# Design review: a minibinder against a nickel superoxide dismutase maturation protease

Target sequence: MSKIKLYKVTGESMLPTFRSGDYVLALKRRRIALDIGDVVVVQHPRFGTIIKRLTGITDGSTLLIAGDNRLASTPQPTLGSITPEQVIGKVIFHIAGQKTSVTHH

Starting binder sequence: DDEEEEIKKILKRLVKVMEENGDLSMEVDEEEFEEFIEEMRKAEDEEEQEEIAYKFLLKNPDFNPGAKV

Co-folded model of the target and the binder:
């Protein structure tokens, strides 16, 4: 059964794609189809629920993920090996936060 | 393209209603979400969209605007 979940973005690891305070809408499904370039929701044993971009898939079926912000992303060795089973969803929509995105005209 | 932007506007309305009522969480079946989007598309104005979004959130057992502050 597929679910739709709204997540509030925290942190700076996905800049400039997502800003802290933005929302993303994720499709949650077991055995979700994954393509390189997708933004994925990962259940990480150390970092909890995190949002990163799928940047590669190795021959051993492990996943390479990274934040879009090169200056503030957790390095790949620190993230460790990511398996497809850890991917719980994929982002399908981005909703910009209300903060300073509107300058009133 | 235009459909995607329409859906994003609908979602911005939903987020506005969620934030106004102190609820930052939403998880629903994909089928319920699709029905919500269709209802929002049929709405005649912003006020109707906000009513639809509020009723949609009330279906969520965890949504209680008075209890989640």
């Amino acid at each position: 059964m597929s679910k739709i979940k709204l997540y509030k973005v925290t942190g700076e690891s996905m800049l400039p794609t997502f800003r802290s305070g933005d929302y993303v809408l994720a499709l949650k499904r077991r055995r979700i189809a994954l393509d390189i370039g997708d933004v994925v929701v990962v259940q990480h044993p150390r970092f909890g629920t995190i949002i990163k971009r799928l940047t590669g898939i190795t021959d051993g079926s492990t996943l390479l993920i990274a934040g879009d912000n090169r200056l503030a992303s957790t390095p790949q060795p620190t993230l460790g090996s990511i398996t497809p089973e850890q991917v719980i969803g994929k982002v399908i929509f981005h909703i910009a936060g209300q903060k300073t995105s509107v300058t009133h005209h | 393209d235009d459909e995607e932007e329409e859906i994003k506007k609908i979602l911005k309305r939903l987020v506005k209603v969620m934030e106004e009522n102190g609820d930052l969480s939403m998880e629903v079946d994909e089928e319920e979400f699709e029905e919500f989007i269709e209802e929002m598309r049929k709405a005649e104005d912003e006020e109707e969209q906000e009513e639809i979004a509020y009723k949609f959130l009330l279906k969520n057992p965890d949504f209680n605007p008075g209890a989640k502050v």

The target was the nickel-type superoxide dismutase maturation protease from Cellvibrionales, possibly a single domain of it, and the binder was a 69-residue miniprotein. All structures and outcomes described here were predicted by a model and, while plausible, were not checked by experiment.

The starting site combined an exposed strand edge with a hydrophobic face. Binder Met26 and Val28, in the first strand, and Glu30, in the second helix, made backbone hydrogen bonds with target Leu6, Ile4 and Ser2, respectively. Nearby binder carboxylates paired with target Lys3, Lys28 and Arg29. The binder's first helix lay across target Leu6, Tyr23, Leu25, Phe93 and Ile95. Each variant was built on and compared with the reference, meaning the best design up to that point.

## L11Y and E19I

Replacing Leu11 with tyrosine and Glu19 with isoleucine, both in the binder's first helix, weakened predicted binding. Tyr11 kept leucine's contacts with target Leu25 and Phe93 but lost Ile95, while Ile19 touched target Tyr23 without glutamate's hydrogen bond. The binder shifted, and its Glu4, Ile7 and Lys12 lost their packing. The bulky ring, the missing bond or both may have been responsible. Neither replacement was kept.

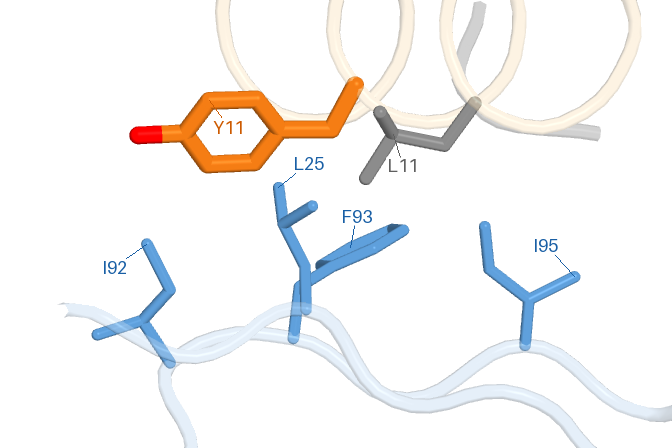
L11Y beside target Leu25, Ile92, Phe93 and Ile95, with the old side chain gray, the new one orange and target residues blue. Dashes in these pictures mark polar contacts in a single prediction; the discussion ignores those that don't recur across predictions.

## K68H

Histidine in place of Lys68, in the binder's second strand, left predicted binding essentially unchanged. Neither residue made a lasting contact with the target, which probably explained the indifference. The starting design remained the reference.

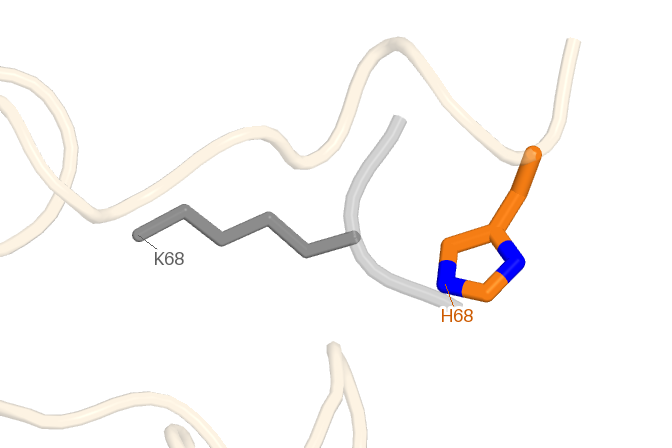
K68H, with the old binder overlaid on the new pose and no target residue near enough to draw.

## F33T

Changing Phe33 to threonine in the binder's second helix was computed to be highly unfavorable, and was dropped. The phenyl ring had rested against target Ile4 and Leu25, and without it the binder could not be placed reliably. A short, polar side chain was presumably unable to cover those aliphatic residues, and threonine's branching may also have strained the helix.

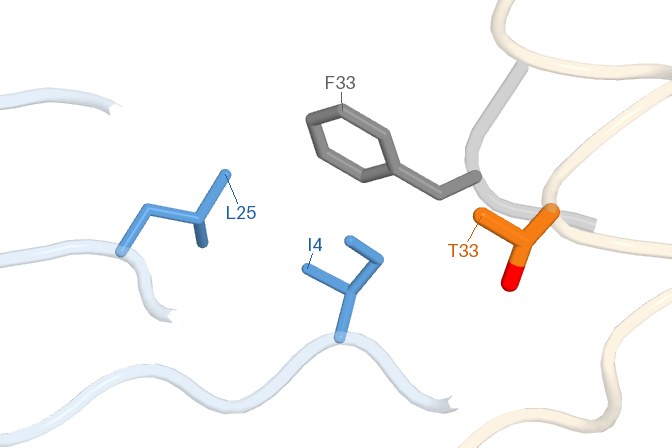
F33T overlaid on the earlier pose, beside target Ile4 and Leu25.

## V28D and E30A

With aspartate at binder position 28 and alanine at 30, predicted binding was far weaker, so the reference stood. No dependable complex emerged. Val28 had paired with the backbone of target Ile4, while Glu30 had contacted target Ser2 and Ile4 and formed a salt bridge with Arg29. Aspartate, a poor strand former, may have disturbed the pairing, and alanine could not supply the bridge.

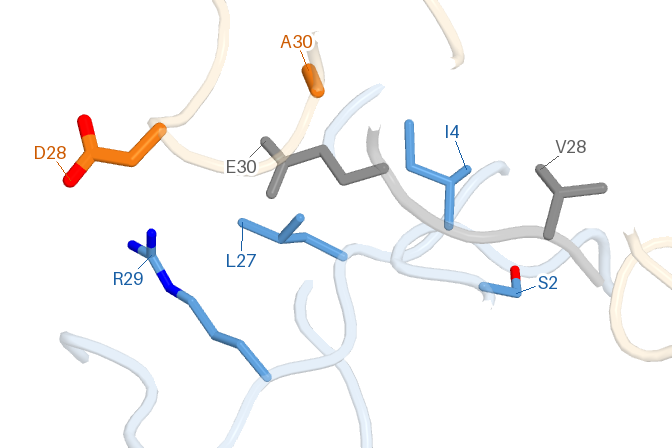
V28D and E30A with target Ser2, Ile4, Leu27 and Arg29.

## E19F and V28W

Aromatic replacements for binder Glu19 and Val28 were computed to be unfavorable and were not retained. Trp28 preserved the backbone bond to target Ile4 and added packing against Ile4 and Leu6, but binder Met26 stopped packing against that leucine. Phe19 gave up target Tyr23 and only grazed Gln98. Binder Asp23 reached target Lys8 and Tyr23, yet the gains apparently did not offset the losses.

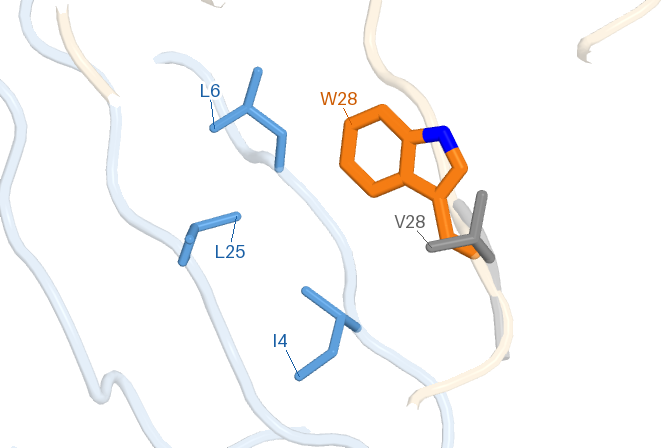
V28W with target Ile4, Leu6 and Leu25.

## L11R

Arginine at binder position 11 made predicted binding much weaker, and leucine stayed. Leu11 had sat among target Leu25, Phe93 and Ile95, whereas the variant had no trustworthy docking arrangement. The likely cause was the cost of removing a charged group from water and burying it against hydrocarbon.

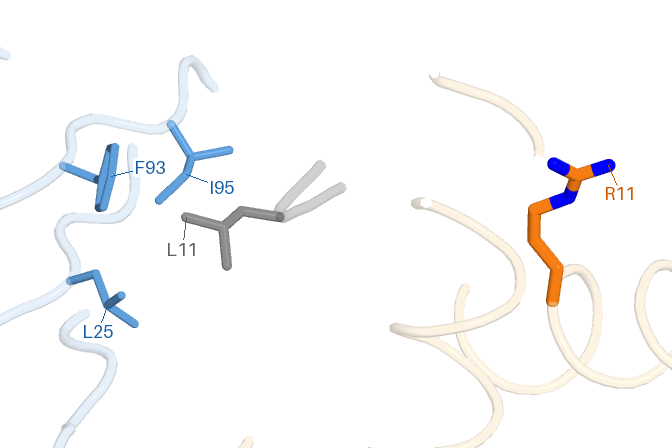
L11R overlaid on the earlier pose, beside target Leu25, Phe93 and Ile95.

## V15I

Predicted binding became stronger when Val15, in the binder's first helix, was replaced by isoleucine. Valine had touched only target Tyr23, but isoleucine also reached Leu6 and Ile95. Elsewhere, binder Glu27 gained a salt bridge to target Lys5, and binder Leu11 lost contact with target Phe93. The extra carbon probably filled space on the hydrophobic face while preserving valine's branched shape. This variant became the reference.

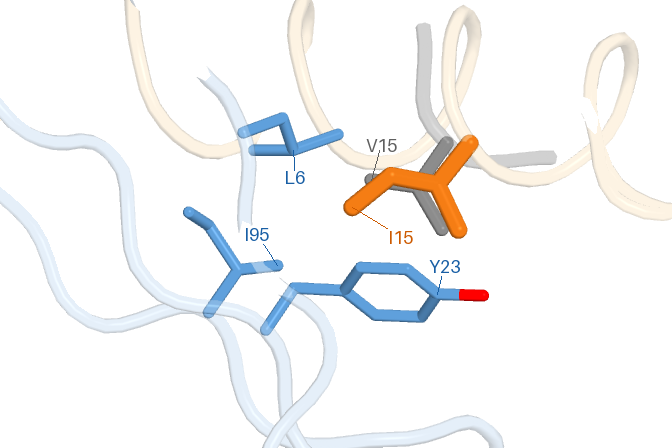
V15I with target Leu6, Tyr23 and Ile95.

## K12Q and E30D

Glutamine for binder Lys12 together with aspartate for Glu30 was computed to be unfavorable. Gln12 lay against target Ile95 as lysine had. Asp30 held on to target Ser2 but lost the Ile4 packing and the Arg29 salt bridge, and the bridge from binder Glu27 to target Lys5 also disappeared. The shorter acid plausibly lacked the reach, although it was not tested alone. Both replacements were discarded.

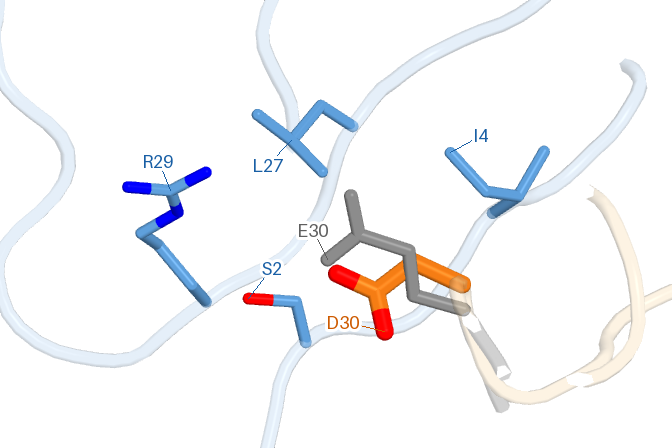
E30D with target Ser2, Ile4, Leu27 and Arg29.

## K8N, K68H and V69A

Asparagine at position 8 of the binder's first helix, with histidine and alanine at its last two positions, gave stronger predicted binding. Asn8 touched target Phe93 as lysine had, but the previously unengaged tail now joined the interface. His68 made backbone bonds with target Thr49 and Ile51 and a hydrogen bond to Thr10. Ala69 bonded through its backbone to target Thr10 and Ser13 and nestled against Met14. Binder Ala67 also paired with target Lys8 and Thr10. In the helix, Leu11 regained target Phe93 and Ile15 lost target Leu6.

K68H alone had been neutral on the starting design, so the smaller terminal residue may have let the tail settle, though this was not isolated. All three replacements entered the reference.

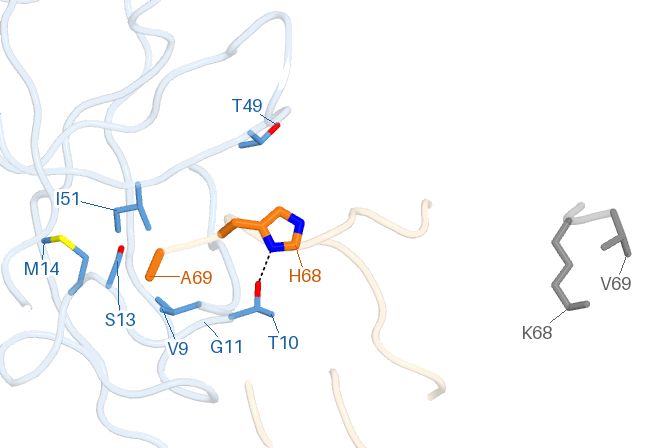
V69A and K68H, with the old binder overlaid on the new pose, beside target Val9, Thr10, Gly11, Ser13, Met14, Thr49 and Ile51.

## M26D and F33V

Replacing binder Met26 with aspartate and Phe33 with valine was computed to be strongly unfavorable, leaving the reference unchanged. The model could not settle on a bound position. Met26 had lain along target Ile4, Lys5 and Leu6, and Phe33 had covered target Ile4 and Leu25. Both replacements removed nonpolar surface that probably sheltered the strand pairing.

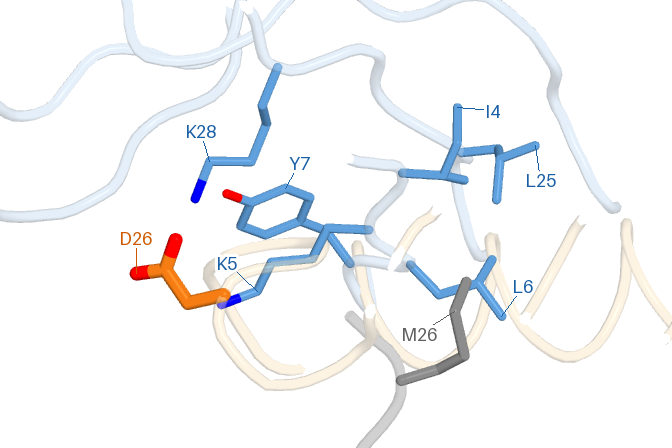
M26D overlaid on the earlier pose, beside target Ile4, Lys5, Leu6, Tyr7, Leu25 and Lys28.

## R13K, E19P and E20D

Much weaker predicted binding followed these three replacements in the binder's first helix, and none was kept. Positions 13 and 20 had no stable target contact before or after. Pro19 lost both the hydrogen bond and the packing with target Tyr23. More distant packing by binder Asn8 and Met26 also suffered, suggesting that proline, which lacks a backbone amide hydrogen, had distorted the helix.

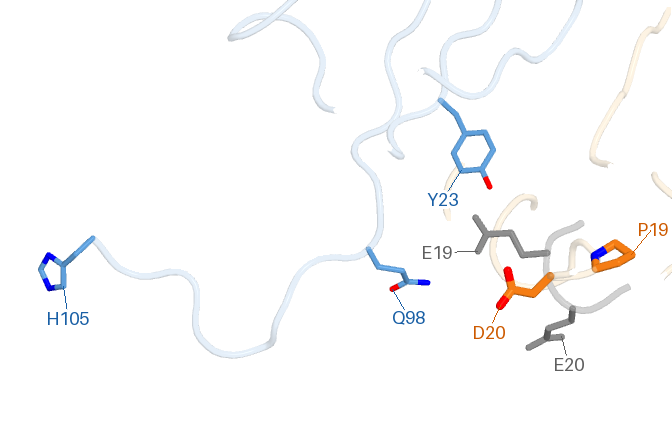
E19P and E20D with target Tyr23, Gln98 and His105.

## I15M and E19Q

Methionine at binder position 15 with glutamine at 19 was computed to be very unfavorable and was set aside. Met15 retained target Tyr23 and Ile95 and extended to Ala96 and Gly97. Gln19 still touched target Tyr23 but no longer hydrogen-bonded to it. Other packing rearranged, with binder Leu11 gaining target Leu25 while binder Glu4 and Lys12 came away. A neutral amide may have suited the tyrosine hydroxyl less than a carboxylate, but the contacts did not readily explain so large a decline.

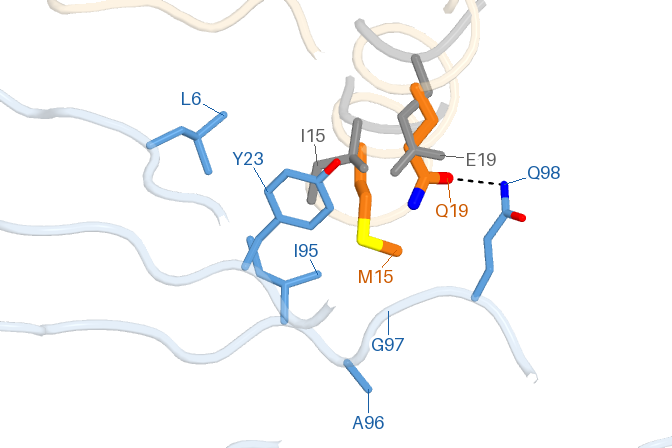
I15M and E19Q with target Leu6, Tyr23, Ile95, Ala96, Gly97 and Gln98.

## L11Y and E20Y

Tyrosines at binder positions 11 and 20 weakened predicted binding, so the reference held. Position 20 stayed clear of the target. Tyr11 added target Leu25 to leucine's Phe93 and Ile95 contacts, but binder Glu4, Ile7 and Asn8 all parted from target Phe93. As in the earlier L11Y variant, the larger ring seemed to pry away the start of the helix.

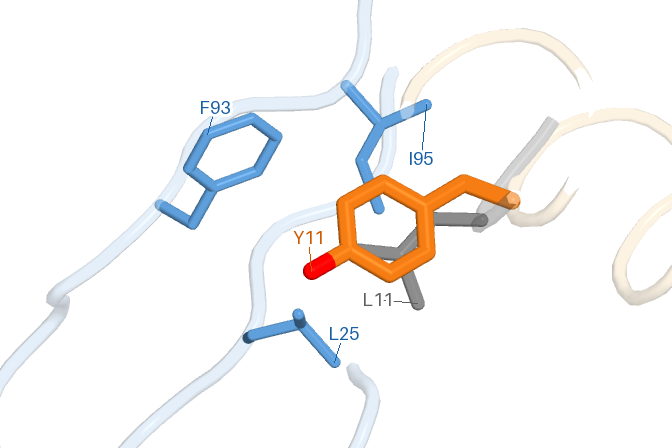
L11Y with target Leu25, Phe93 and Ile95.

## K12A, E27Q and A67H

Predicted binding was far weaker with alanine at binder position 12, glutamine at 27 and histidine at 67. Ala12 only brushed target Ile95. Gln27 kept its packing but lost the salt bridges to target Lys5 and Lys28. His67 lost alanine's backbone bonds to target Lys8 and Thr10 and its fit against Tyr7 and Ile51, perhaps for lack of room. The binder also shifted, so blame could not be assigned to one replacement. None was carried forward.

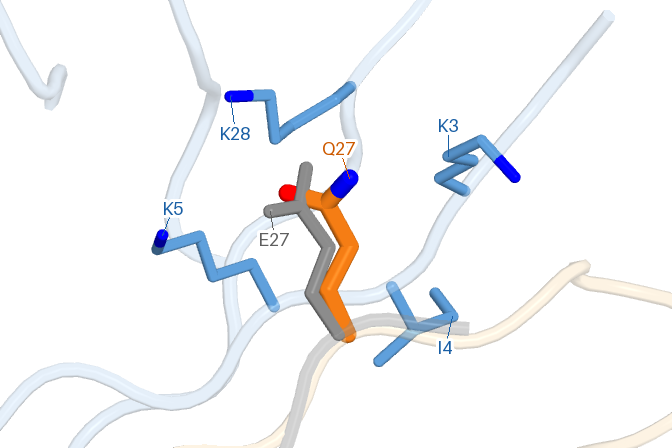
E27Q with target Lys3, Ile4, Lys5 and Lys28.

## L11A, E20I and A69V

Alanine at binder position 11, isoleucine at 20 and a return to valine at 69 were together computed to be unfavorable, and were not adopted. Ala11 reached target Ile95 but no longer Phe93, and position 20 remained unengaged. Val69 lost alanine's contacts with target Thr10, Ser13 and Met14, and binder His68 lost its bond to that threonine. This supported a preference for a small terminal residue, although trimming Leu11 may also have contributed.

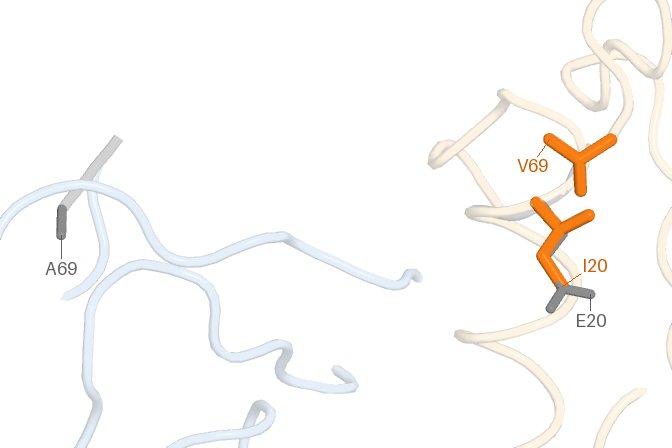
A69V and E20I, with the old binder overlaid on the new pose and no target residue near enough to draw.

## L14M, E27V and V28T

Methionine at position 14 of the binder's first helix, with valine and threonine in its first strand, gave weaker predicted binding. Met14 scarcely reached target Leu6, against which leucine had packed. Val27 still touched target Lys3 and Lys5 but could not form the bridges to Lys5 and Lys28, while Thr28 kept the backbone bond to target Ile4. Lost charge pairing and looser packing probably outweighed new contacts by binder Ser25 and Glu30. The reference was retained.

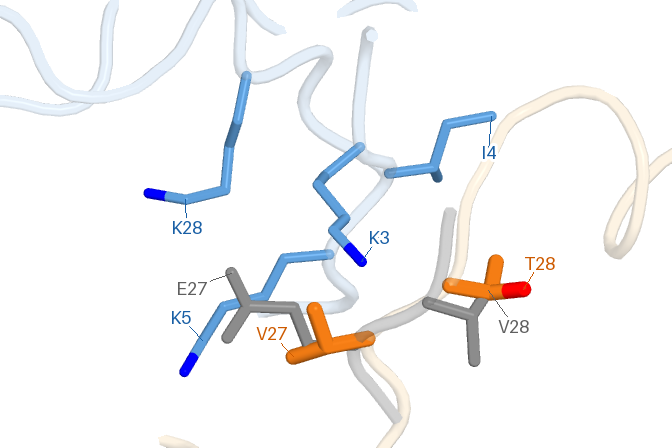
E27V and V28T with target Lys3, Ile4, Lys5 and Lys28.

## I7L and G66Y

Leucine for Ile7 in the binder's first helix and tyrosine for Gly66 in its second strand were computed to be favorable, and both were kept. Leu7 met target Phe93 as isoleucine had. Glycine had only skimmed the target, whereas Tyr66 rested against its Lys8 and Thr10. Target Lys5 exchanged its bridge with binder Glu27 for one with Asp62 and bonded to the backbone of binder Asn64, while binder Ser25 bonded to the backbone of target Leu6. The ring may have steadied the tail, but its effect could not be separated from that of Leu7.

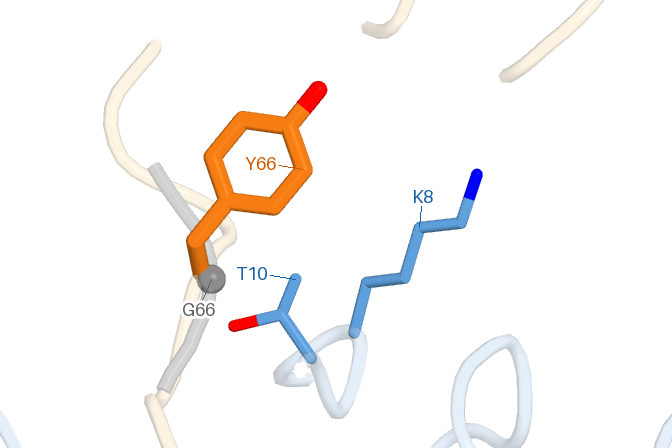
G66Y with target Lys8 and Thr10.

## I7L, K8N, V15I, G66Y, K68H and V69A together

The best design carried these six replacements. Its predicted binding was far stronger than that of the starting design, and its interface was modelled with confidence.

Final binder sequence: DDEEEELNKILKRLIKVMEENGDLSMEVDEEEFEEFIEEMRKAEDEEEQEEIAYKFLLKNPDFNPYAHA

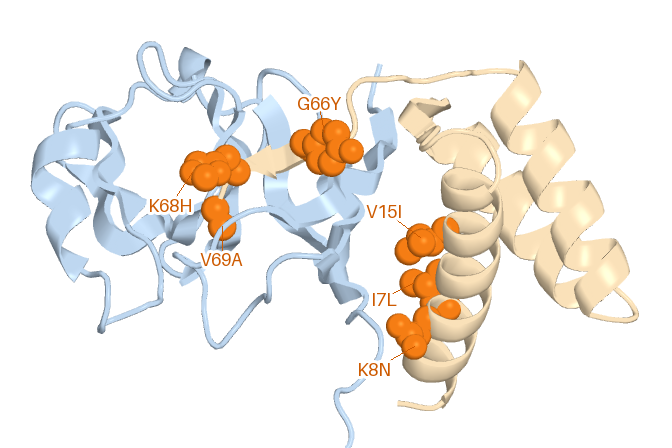
The final complex, with the target pale blue, the binder pale orange and side chains that differ from the start as orange spheres.

## What the target wanted from a binder

The predictions favored backbone pairing in two places: binder residues 26 to 30 along target Ser2 to Leu6, and the binder's tail against target Lys8, Thr10, Thr49 and Ile51. The first region did best with hydrophobic Met26 and Val28, a large aromatic residue at 33, and glutamates at 27 and 30 near the target's basic side chains. The tail did best with small residues at 67 and 69, alongside Tyr66 and His68.

On the hydrophobic face, the predictions favored medium-sized aliphatic side chains, namely binder Leu11 and Ile15, with Glu19 hydrogen-bonding to target Tyr23. The clearest changes to avoid were a buried positive charge at binder position 11 and a small polar residue at 33. Variants with several replacements also argued, less directly, against tyrosine or alanine at 11, proline in the first helix, aspartate at 26 or 28, neutralizing the glutamates at 19, 27 or 30, and added bulk at 67 or 69.